# An antibody Fv at the C-terminal end of a cyanobacterial DUF4351 protein

The starting design was an antibody Fv placed against a DUF4351 domain-containing protein from Cyanophyceae, or possibly a single domain of it.

Target sequence: MKESVIYQEIKEEGRQEGEANLVLRQLNRRIGEISAELSANIQSLSLENLENLGEALLDFQSVEDLEQWLENERF

Starting design: VH: EVQLVESGGGLVQPGGSLRLSCAASGFTITDGLIHWVRQAPGKGLEWVGWIDAEKDKTDYADSVKGRFTISADTSKNTAYLQMNSLRAEDTAVYYCARGNRRPDYWGQGTLVTVSS VL: DIQMTQSPSSLSASVGDRVTITCRASQDISSLLAWYQQKPGKAPKLLIYSASRLESGVPSRFSGSGSGTDFTLTISSLQPEDFATYYCQQTLSWPPTFGQGTKVEIK

Predicted starting complex, target first:
């Protein structure tokens, strides 16, 4: 998964977009489909917050875990 | 035990300046955001701004942007709200609060009165 | 900004009454909503987060429900210490806006 071409883009916007897309795919596989509003919020996260979410989602069991994580995260 | 203690409130004339302090104990101010929230007499809660002392980032409500500055001194575990060009509508109790998207602990507040 | 509208702005109730306060968001905020209690001269106190989760130490007579745009705080049997002003806050998007408050008064 770390070999993704998205991670290797040199443009910061492309890298953030690529990491957001990867995190969203991993969330879908881990906890299922999430709402469009939650997806949009995740797509707007900073690169650092996306990387933190990528690590945290390994322990998620439900969409409520994502919601609680977002509520406890920085903006 | 977590504590947040605001200080520095008082009476100030329109156009004046005031600096509020938010001294934290029981946690480190780099652990999350420090928010400033105000409440005009008899009114509801209004978000003012926040600081991320770890990343040295801030943001502000439109009503105070350009006039107020939030800063932190991590060696004193203290956040500050510098208020310039004060107006009558800035009269409020000013709270600091810790948390990230959701404030989970609030200080006691300090009153700022802007009046001729 | 996401506007949060509470209803009613005030209400009068007796000890033992069931009290319901509503909060409406101007757009879908999923379940990212908190409720606070504020007594006169005191700072707000967190009651409920994530729309329905009770903060530690908060009595079980408090409950929250809702998702999307419409949210409810319920006090199942009002106690003397519950006369206060209640605020909702959305936590999905910057800035984390508050409702205008609902004052619960003794009848």
């Amino acid at each position: 998964m770390k070999e993704s071409v998205i991670y290797q883009e040199i443009k910061e916007e492309g890298r953030q977009e690529g990491e957001a897309n990867l995190v969203l795919r991993q969330l879908n596989r881990r906890i299922g489909e999430i709402s469009a509003e939650l997806s949009a919020n995740i797509q707007s996260l900073s690169l650092e917050n996306l990387e933190n979410l990528g690590e945290a989602l390994l322990d998620f069991q439900s969409v409520e875990d994502l919601e609680q994580w977002l509520e406890n995260e920085r903006f | 035990e977590v504590q947040l203690v605001e200080s520095g409130g008082g009476l100030v004339q329109p156009g004046g300046s005031l600096r509020l302090s938010c001294a934290a104990s029981g946690f480190t101010i780099t652990d999350g955001l420090i928010h400033w929230v105000r409440q005009a007499p008899g009114k509801g809660l209004e978000w003012v701004g926040w600081i991320d002392a770890e990343k040295d980032k801030t943001d502000y409500a439109d009503s105070v942007k350009g006039r107020f500055t939030i800063s932190a001194d991590t060696s004193k575990n203290t956040a500050y709200l510098q208020m310039n060009s004060l107006r009558a509508e800035d009269t409020a109790v000013y709270y600091c609060a810790r948390g990230n998207r959701r404030p989970d602990y609030w200080g006691q507040g300090t009153l700022v009165t802007v009046s001729s | 900004d996401i506007q949060m509208t509470q209803s009613p702005s005030s209400l009068s109730a007796s000890v033992g009454d069931r009290v319901t306060i509503t909060c409406r968001a101007s757009q879908d905020i999923s379940s990212l909503l908190a409720w606070y209690q504020q007594k006169p001269g005191k700072a707000p106190k967190l009651l409920i987060y994530s729309a329905s989760r009770l903060e530690s130490g908060v009595p079980s007579r408090f409950s929250g429900s809702g998702s999307g745009t419409d949210f409810t705080l319920t006090i199942s049997s009002l106690q003397p210490e519950d006369f206060a002003t209640y605020y909702c806050q959305q936590t999905l998007s910057w800035p984390p806006t508050f409702g205008q408050g609902t004052k619960v008064e003794i009848k």

All structures were computed, and every statement about binding rests on a prediction rather than a measurement. Binder positions are marked HC or LC for the heavy or light chain and numbered sequentially along each; unmarked residues belong to the target.

The heavy chain gathered around the target's C-terminal loop, where HC Asp52 and HC Glu54 formed salt bridges with Arg74. The light chain lay along the helical residues Glu37, Leu38, Asn41 and Glu67, and both chains met at Glu71 and Phe75. Each mutant was built on the best design so far, the current lead, and compared with it.

## CDR-L3 and the neighbouring loops

The first mutant combined HC L33G/LC L92N. HC Leu33 had packed on Arg74, while LC Leu92 had rested against Asn41 and hydrogen-bonded to it through its backbone. The predicted verdict was greatly reduced binding, and the starting design stayed. The complex could not be modelled with confidence. Lost nonpolar packing was a plausible cause, but neither replacement could be singled out.

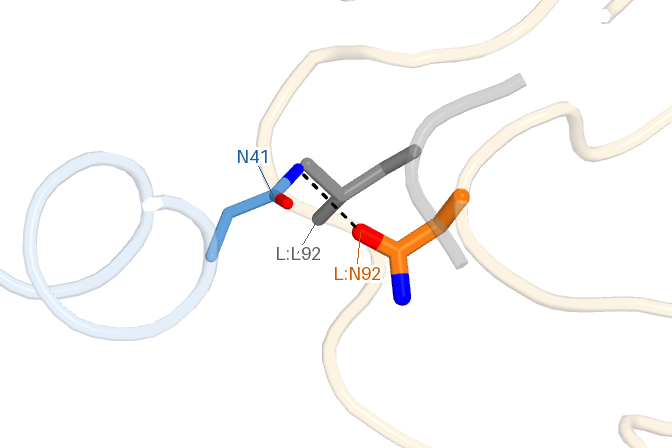
LC L92N beside Asn41, with the old side chain in gray, the new one in orange and target residues in blue. The close-ups each come from a single predicted structure, whose polar contacts are dashed; only those that persist from model to model count as bonds in the text.

LC S31K lengthened a CDR-L1 serine that only grazed Glu67. It brought no appreciable shift in predicted binding and was not kept. The lysine packed on Glu67, bonded to it through the backbone and formed a salt bridge with Glu64. Such an exposed charge pair may gain little over contact with water.

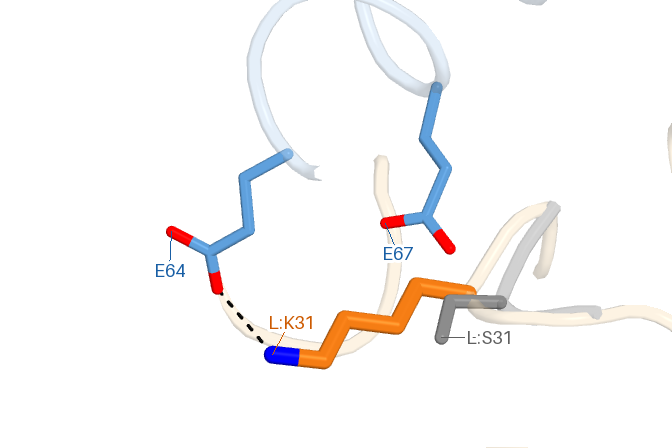
LC S31K with Glu64 and Glu67.

LC W94S removed a large aromatic ring that lay against Phe75. Compared with the current lead, this mutant was predicted to bind better, and it became the new lead. Serine still packed on Phe75, so the contacts offered no clear explanation; the tryptophan may have crowded the target's terminal residue.

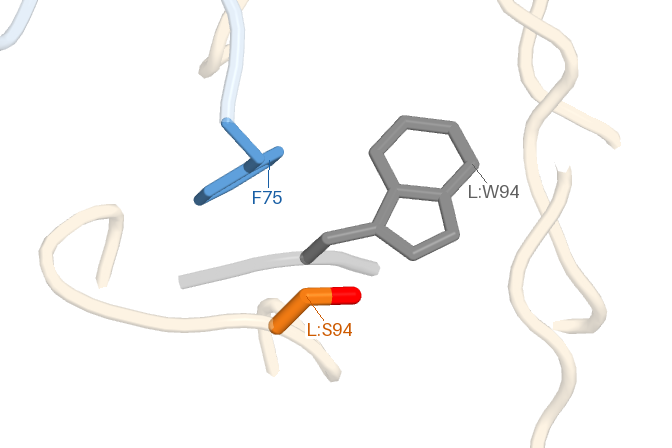
LC W94S next to Phe75.

Next door, LC S93R replaced a serine in marginal contact with Phe75. The modelled hold on the target was neither tighter nor looser, and the serine was retained. Arginine reached Glu37 and formed a salt bridge, but the cost of immobilising a long side chain may have offset it.

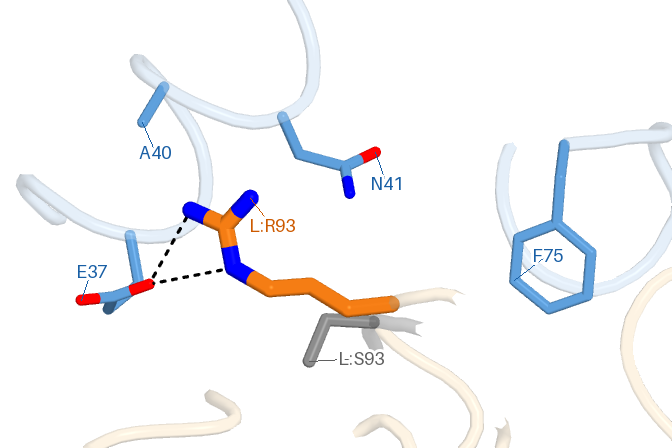
LC S93R with Glu37, Ala40, Asn41 and Phe75.

LC P96F exchanged a proline that packed on Phe75 for an aromatic residue. With it, the target was expected to be held far more weakly, and the mutant was discarded. No reliable binding arrangement emerged. Proline is compact and restrains the backbone, and either property may have mattered here.

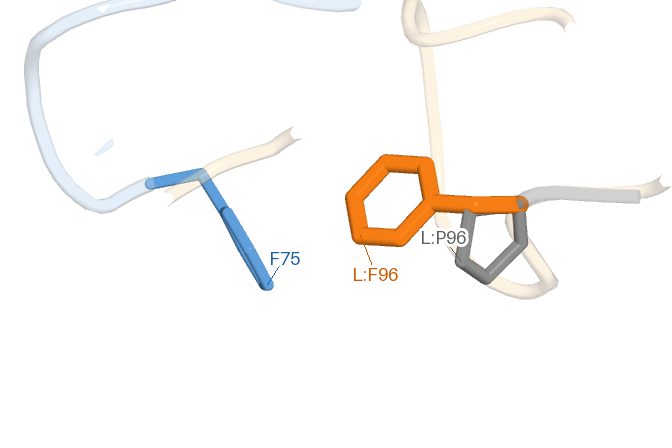
LC P96F beside Phe75.

## The heavy-chain loops around the target's tail

HC R101K/LC S31G altered both chains. HC Arg101 had hydrogen-bonded to Asn41 and the backbones of Leu70 and Glu73, and packed on Leu70, Glu71 and Phe75; LC Ser31, in this lead, bonded to Glu67 through both side chain and backbone. The pair left predicted affinity essentially unchanged and was not adopted. Lysine lost Asn41 but kept the Leu70 bond and packed along the tail, while glycine kept the backbone bond to Glu67. New contacts from LC Ser30 to Ser35 and from LC Arg53 to Asp65 may have compensated.

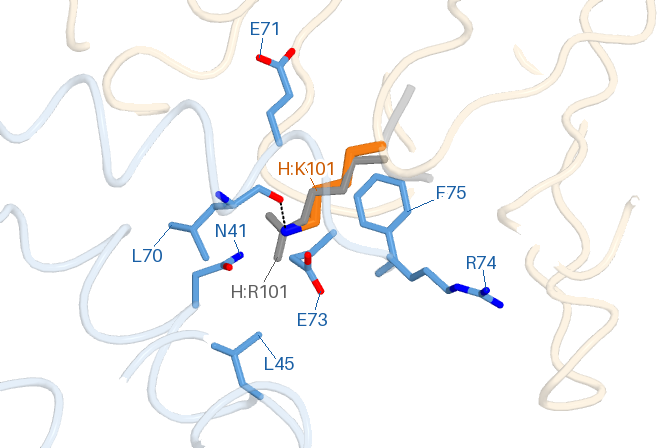
HC R101K among Asn41, Leu70, Glu71 and the tail from Glu73 to Phe75.

HC N100Q extended an asparagine that bonded to the backbone of Asn72 and packed along Asn72, Glu73 and Arg74. The computed verdict was unchanged binding, so the lead stood. Glutamine still lay on Asn72 and Glu73 but lost the hydrogen bond, suggesting that this bond contributed little.

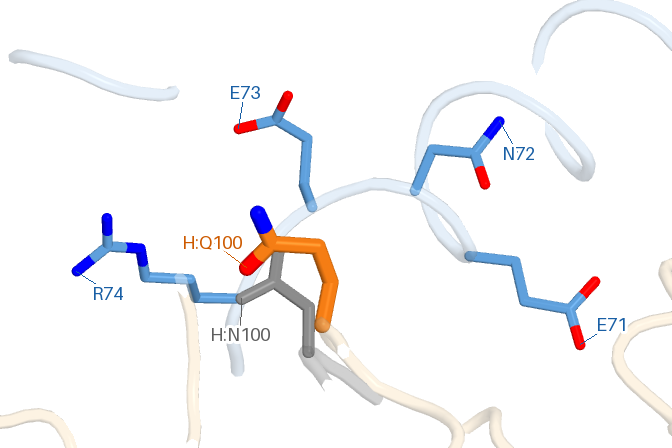
HC N100Q alongside Glu71, Asn72, Glu73 and Arg74.

In HC K55R/LC S31K, the CDR-H2 lysine that formed a salt bridge with Glu48 was replaced together with the serine bonded to Glu67. The result was an improvement in predicted binding, and both replacements were carried forward. HC Arg55 kept the salt bridge, packed on Glu48 and added a hydrogen bond to Asn49, despite lying near the like-charged Arg74. LC Lys31 packed on Glu67 and kept the backbone bond. Since LC S31K had been neutral earlier, arginine's broader hydrogen-bonding group was the likelier source of the gain, although it was never tested alone.

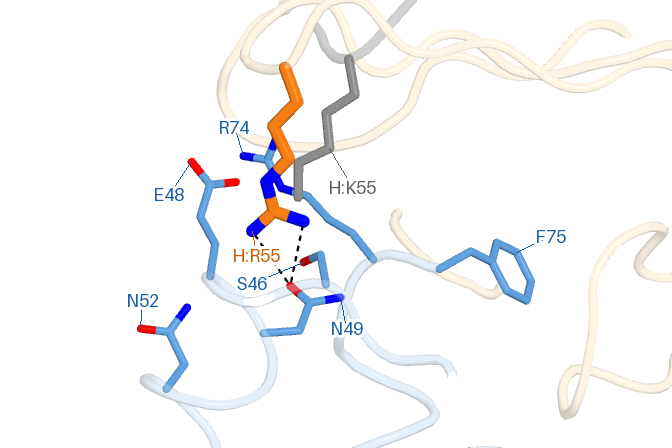
HC K55R with Ser46, Glu48, Asn49, Asn52 and Arg74.

HC T30Y changed a CDR-H1 threonine whose backbone bonded to Arg74. This mutant was predicted to bind about as well as the current lead, which it did not displace. Tyrosine made the same backbone bond and nothing more, so the side chain appeared to matter little.

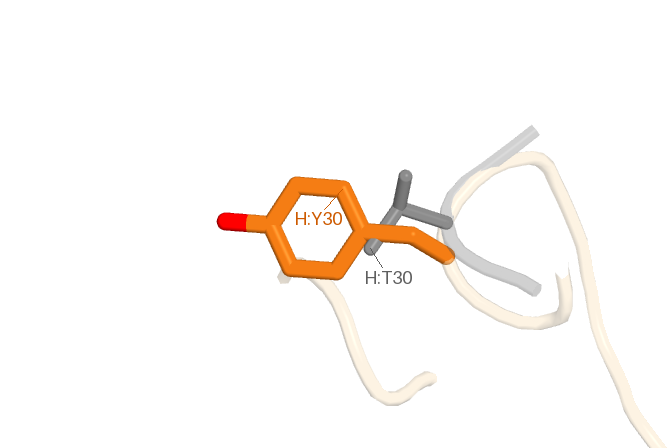
HC T30Y, with no target residue near enough to be drawn.

## The surroundings of Glu71 and Arg74

LC Y49Q replaced a framework tyrosine that brushed Gln68 and Glu71. The modelled hold on the target became tighter, and the glutamine joined the lead. It made only glancing contact with Glu71 and Asn72, which did not explain the gain. A slimmer, flexible amide may have suited this polar surface better than a ring.

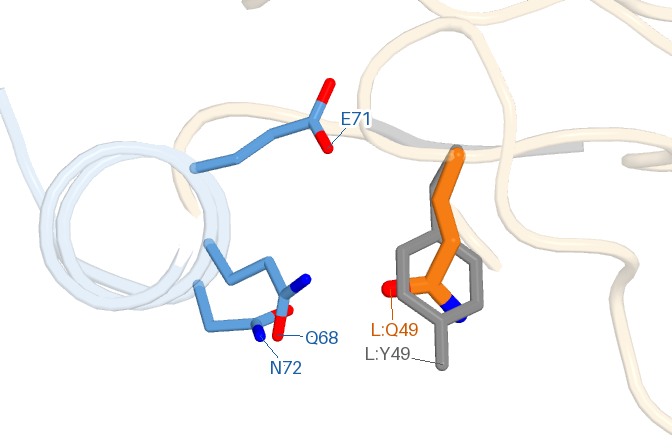
LC Y49Q near Gln68, Glu71 and Asn72.

HC G32R/L33W enlarged adjacent residues: the glycine had hardly reached Arg74, and the leucine had packed on Arg74 and Phe75. The target was expected to be held much more weakly, and neither replacement was kept. Arginine found no stable partner, whereas tryptophan retained the leucine's contacts. Elsewhere, HC Asp31 lost its backbone bond to Arg74, and packing on Asn72 and Leu70 loosened. Added bulk, or added positive charge near Arg74, may have disturbed the seating of the tail.

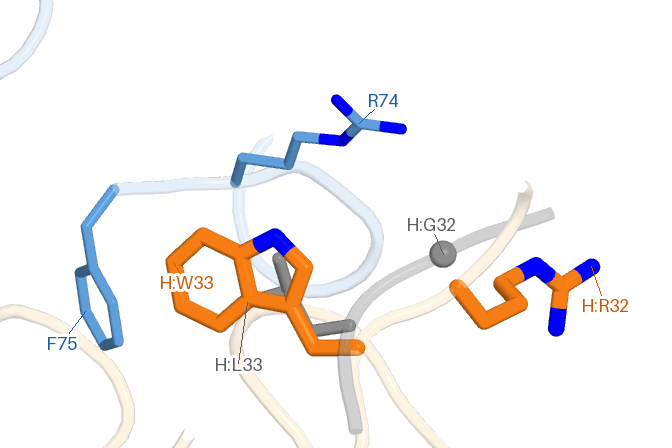
HC G32R/L33W with Arg74 and Phe75.

LC A34S added a hydroxyl to an alanine at the fringe of Glu71. This decreased the predicted affinity, and the alanine stayed. Serine did hydrogen-bond to Glu71, but HC Arg102 no longer packed on that glutamate. The new bond may have come at the expense of a better existing arrangement.

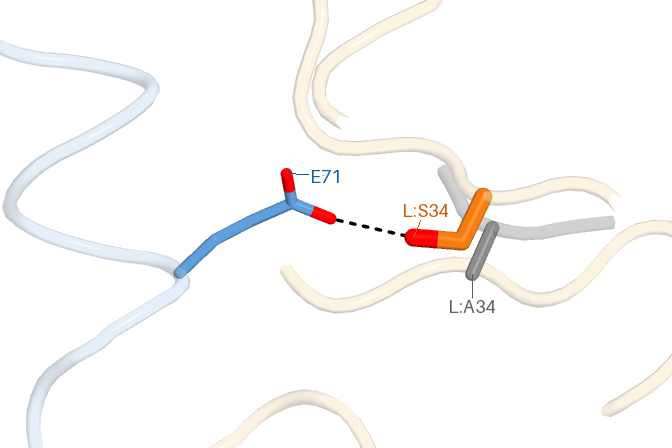
LC A34S beside Glu71.

HC R101K/LC K31A revisited two positions. The arginine bridged Asn41 and the stretch from Leu70 to Phe75; the lysine packed on Glu67 and, in this lead, formed a salt bridge with Glu64. The prediction was reduced binding, and the lead was retained. HC Lys101 bonded to the target backbone but again missed Asn41, while LC Ala31 kept only the backbone bond to Glu67. Because HC R101K had been tolerated alongside LC S31G, the decline may have reflected the combined losses or the changed background.

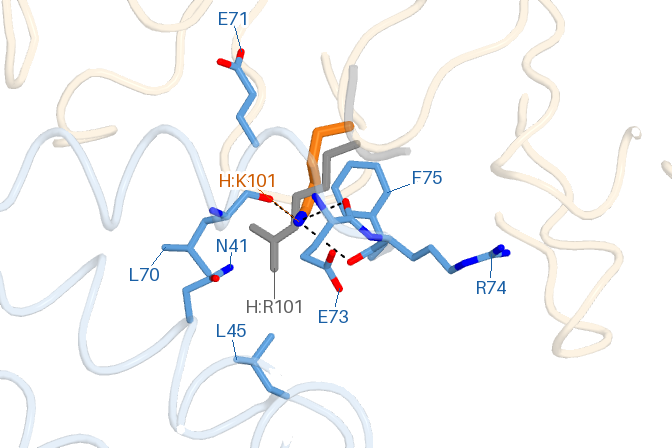
HC R101K with Asn41, Leu70, Glu71, Glu73, Arg74 and Phe75.

HC R102Y removed an arginine that packed on Glu71, formed a salt bridge with it and hydrogen-bonded to Asn72. A steep decline in predicted binding followed, and the mutant was set aside. No dependable model of the complex was obtained. Tyrosine lacks the positive charge that had matched Glu71, so the salt bridge was probably central to the interface.

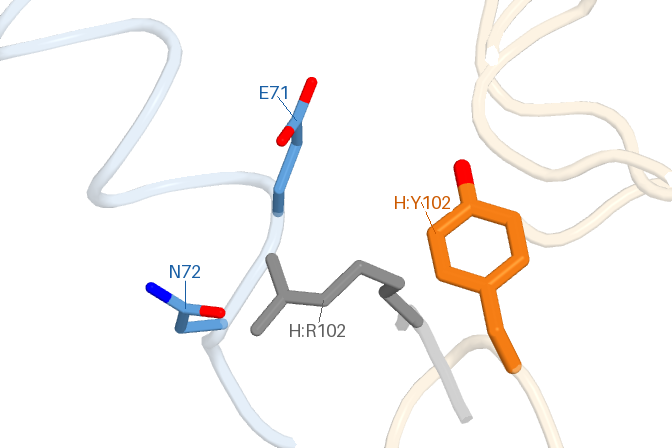
HC R102Y with Glu71 and Asn72.

## The edges at Glu37 and Glu48

LC D28A shortened a CDR-L1 aspartate that lay against Glu37. Relative to the current lead, the mutant was predicted to bind better, and it took over. Alanine still packed on Glu37, and LC Ser30 gained hydrogen bonds to that residue. Relief of repulsion between neighbouring carboxylates was the likely reason.

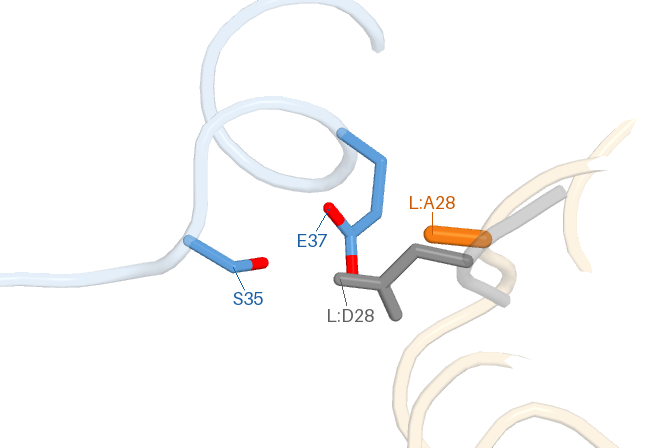
LC D28A with Ser35 and Glu37.

LC L92D/P96M replaced the leucine that packed on Glu37 and Asn41 and the proline against Phe75. The computed hold was looser, so both original residues remained. Aspartate hydrogen-bonded to Asn41 but lost the leucine's packing, methionine made no lasting contact, and LC Ser30 lost its bond to Ser35 and its backbone bond to Glu37. Either the acid near Glu37 or the missing proline could have been responsible.

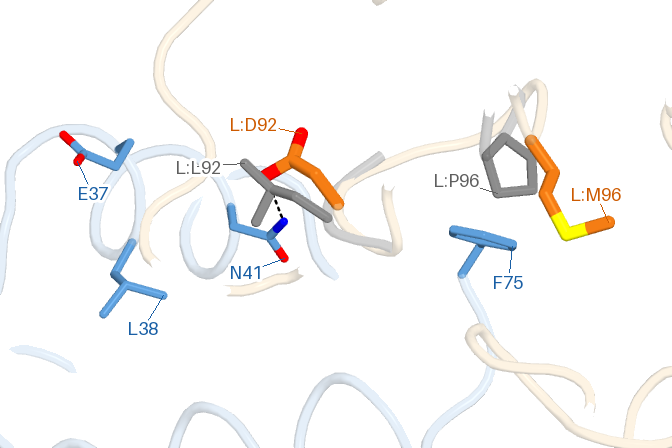
LC L92D/P96M with Glu37, Leu38, Asn41 and Phe75.

HC R55D/R102H exchanged the arginine engaging Glu48 and Asn49 along with the one engaging Glu71 and Asn72. The target was expected to be held more weakly, and the pair was not adopted. Aspartate had no persistent contact, while histidine packed on and hydrogen-bonded to Glu71 without a salt bridge. Losing positive charge opposite these glutamates probably explained the decline, though the share of each replacement was unresolved.

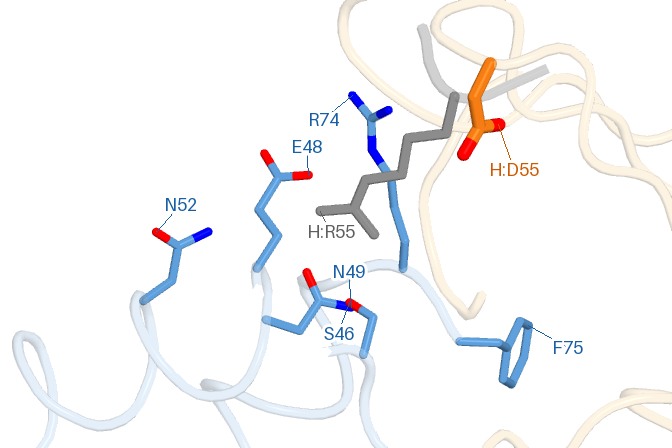
HC R55D with Ser46, Glu48, Asn49, Asn52 and Arg74.

## What the target asked of a binder

The best design carried HC K55R and LC D28A/S31K/Y49Q/W94S. Its interface was modelled confidently, and it was predicted to bind far better than the starting design.

Final design: VH: EVQLVESGGGLVQPGGSLRLSCAASGFTITDGLIHWVRQAPGKGLEWVGWIDAERDKTDYADSVKGRFTISADTSKNTAYLQMNSLRAEDTAVYYCARGNRRPDYWGQGTLVTVSS VL: DIQMTQSPSSLSASVGDRVTITCRASQAISKLLAWYQQKPGKAPKLLIQSASRLESGVPSRFSGSGSGTDFTLTISSLQPEDFATYYCQQTLSSPPTFGQGTKVEIK

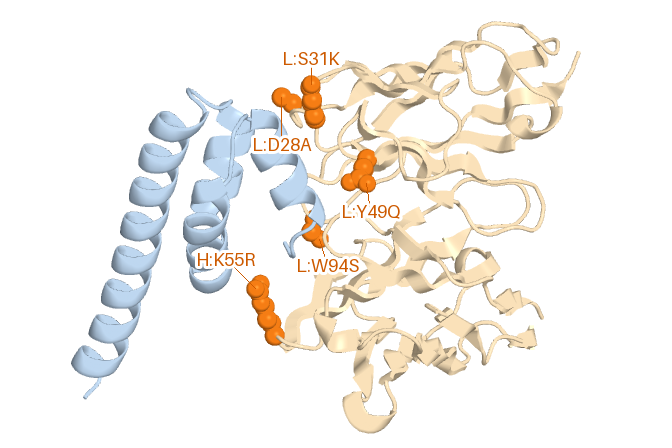
The whole final complex, with the target in pale blue, the binder in pale orange and side chains that differ from the start as orange spheres.

The predictions favored arginine at HC 102 for Glu71 and, with less direct evidence, at HC 55 for Glu48 and Asn49. HC Arg101 linked Asn41 to the tail, although lysine was tolerated in one setting. HC Asp52 and HC Glu54 paired with Arg74, and LC Ser50 and LC Thr91 bonded to Glu71, but none of these was varied.

Around Phe75, the models favored modest side chains: serine at LC 94 and proline at LC 96. The leucines at HC 33 and LC 92 appeared worth keeping, though they were replaced only in pairs. Alanine was preferred at LC 28 and LC 34, and glutamine over tyrosine at LC 49, whereas the single replacements at HC 30, HC 100, LC 31 and LC 93 made little difference.

The predictions argued against acidic residues facing Glu37 or Glu48, extra bulk around Arg74 and Phe75, and any disturbance of the arginine at Glu71. An added hydrogen bond or peripheral salt bridge was not in itself enough to improve predicted binding.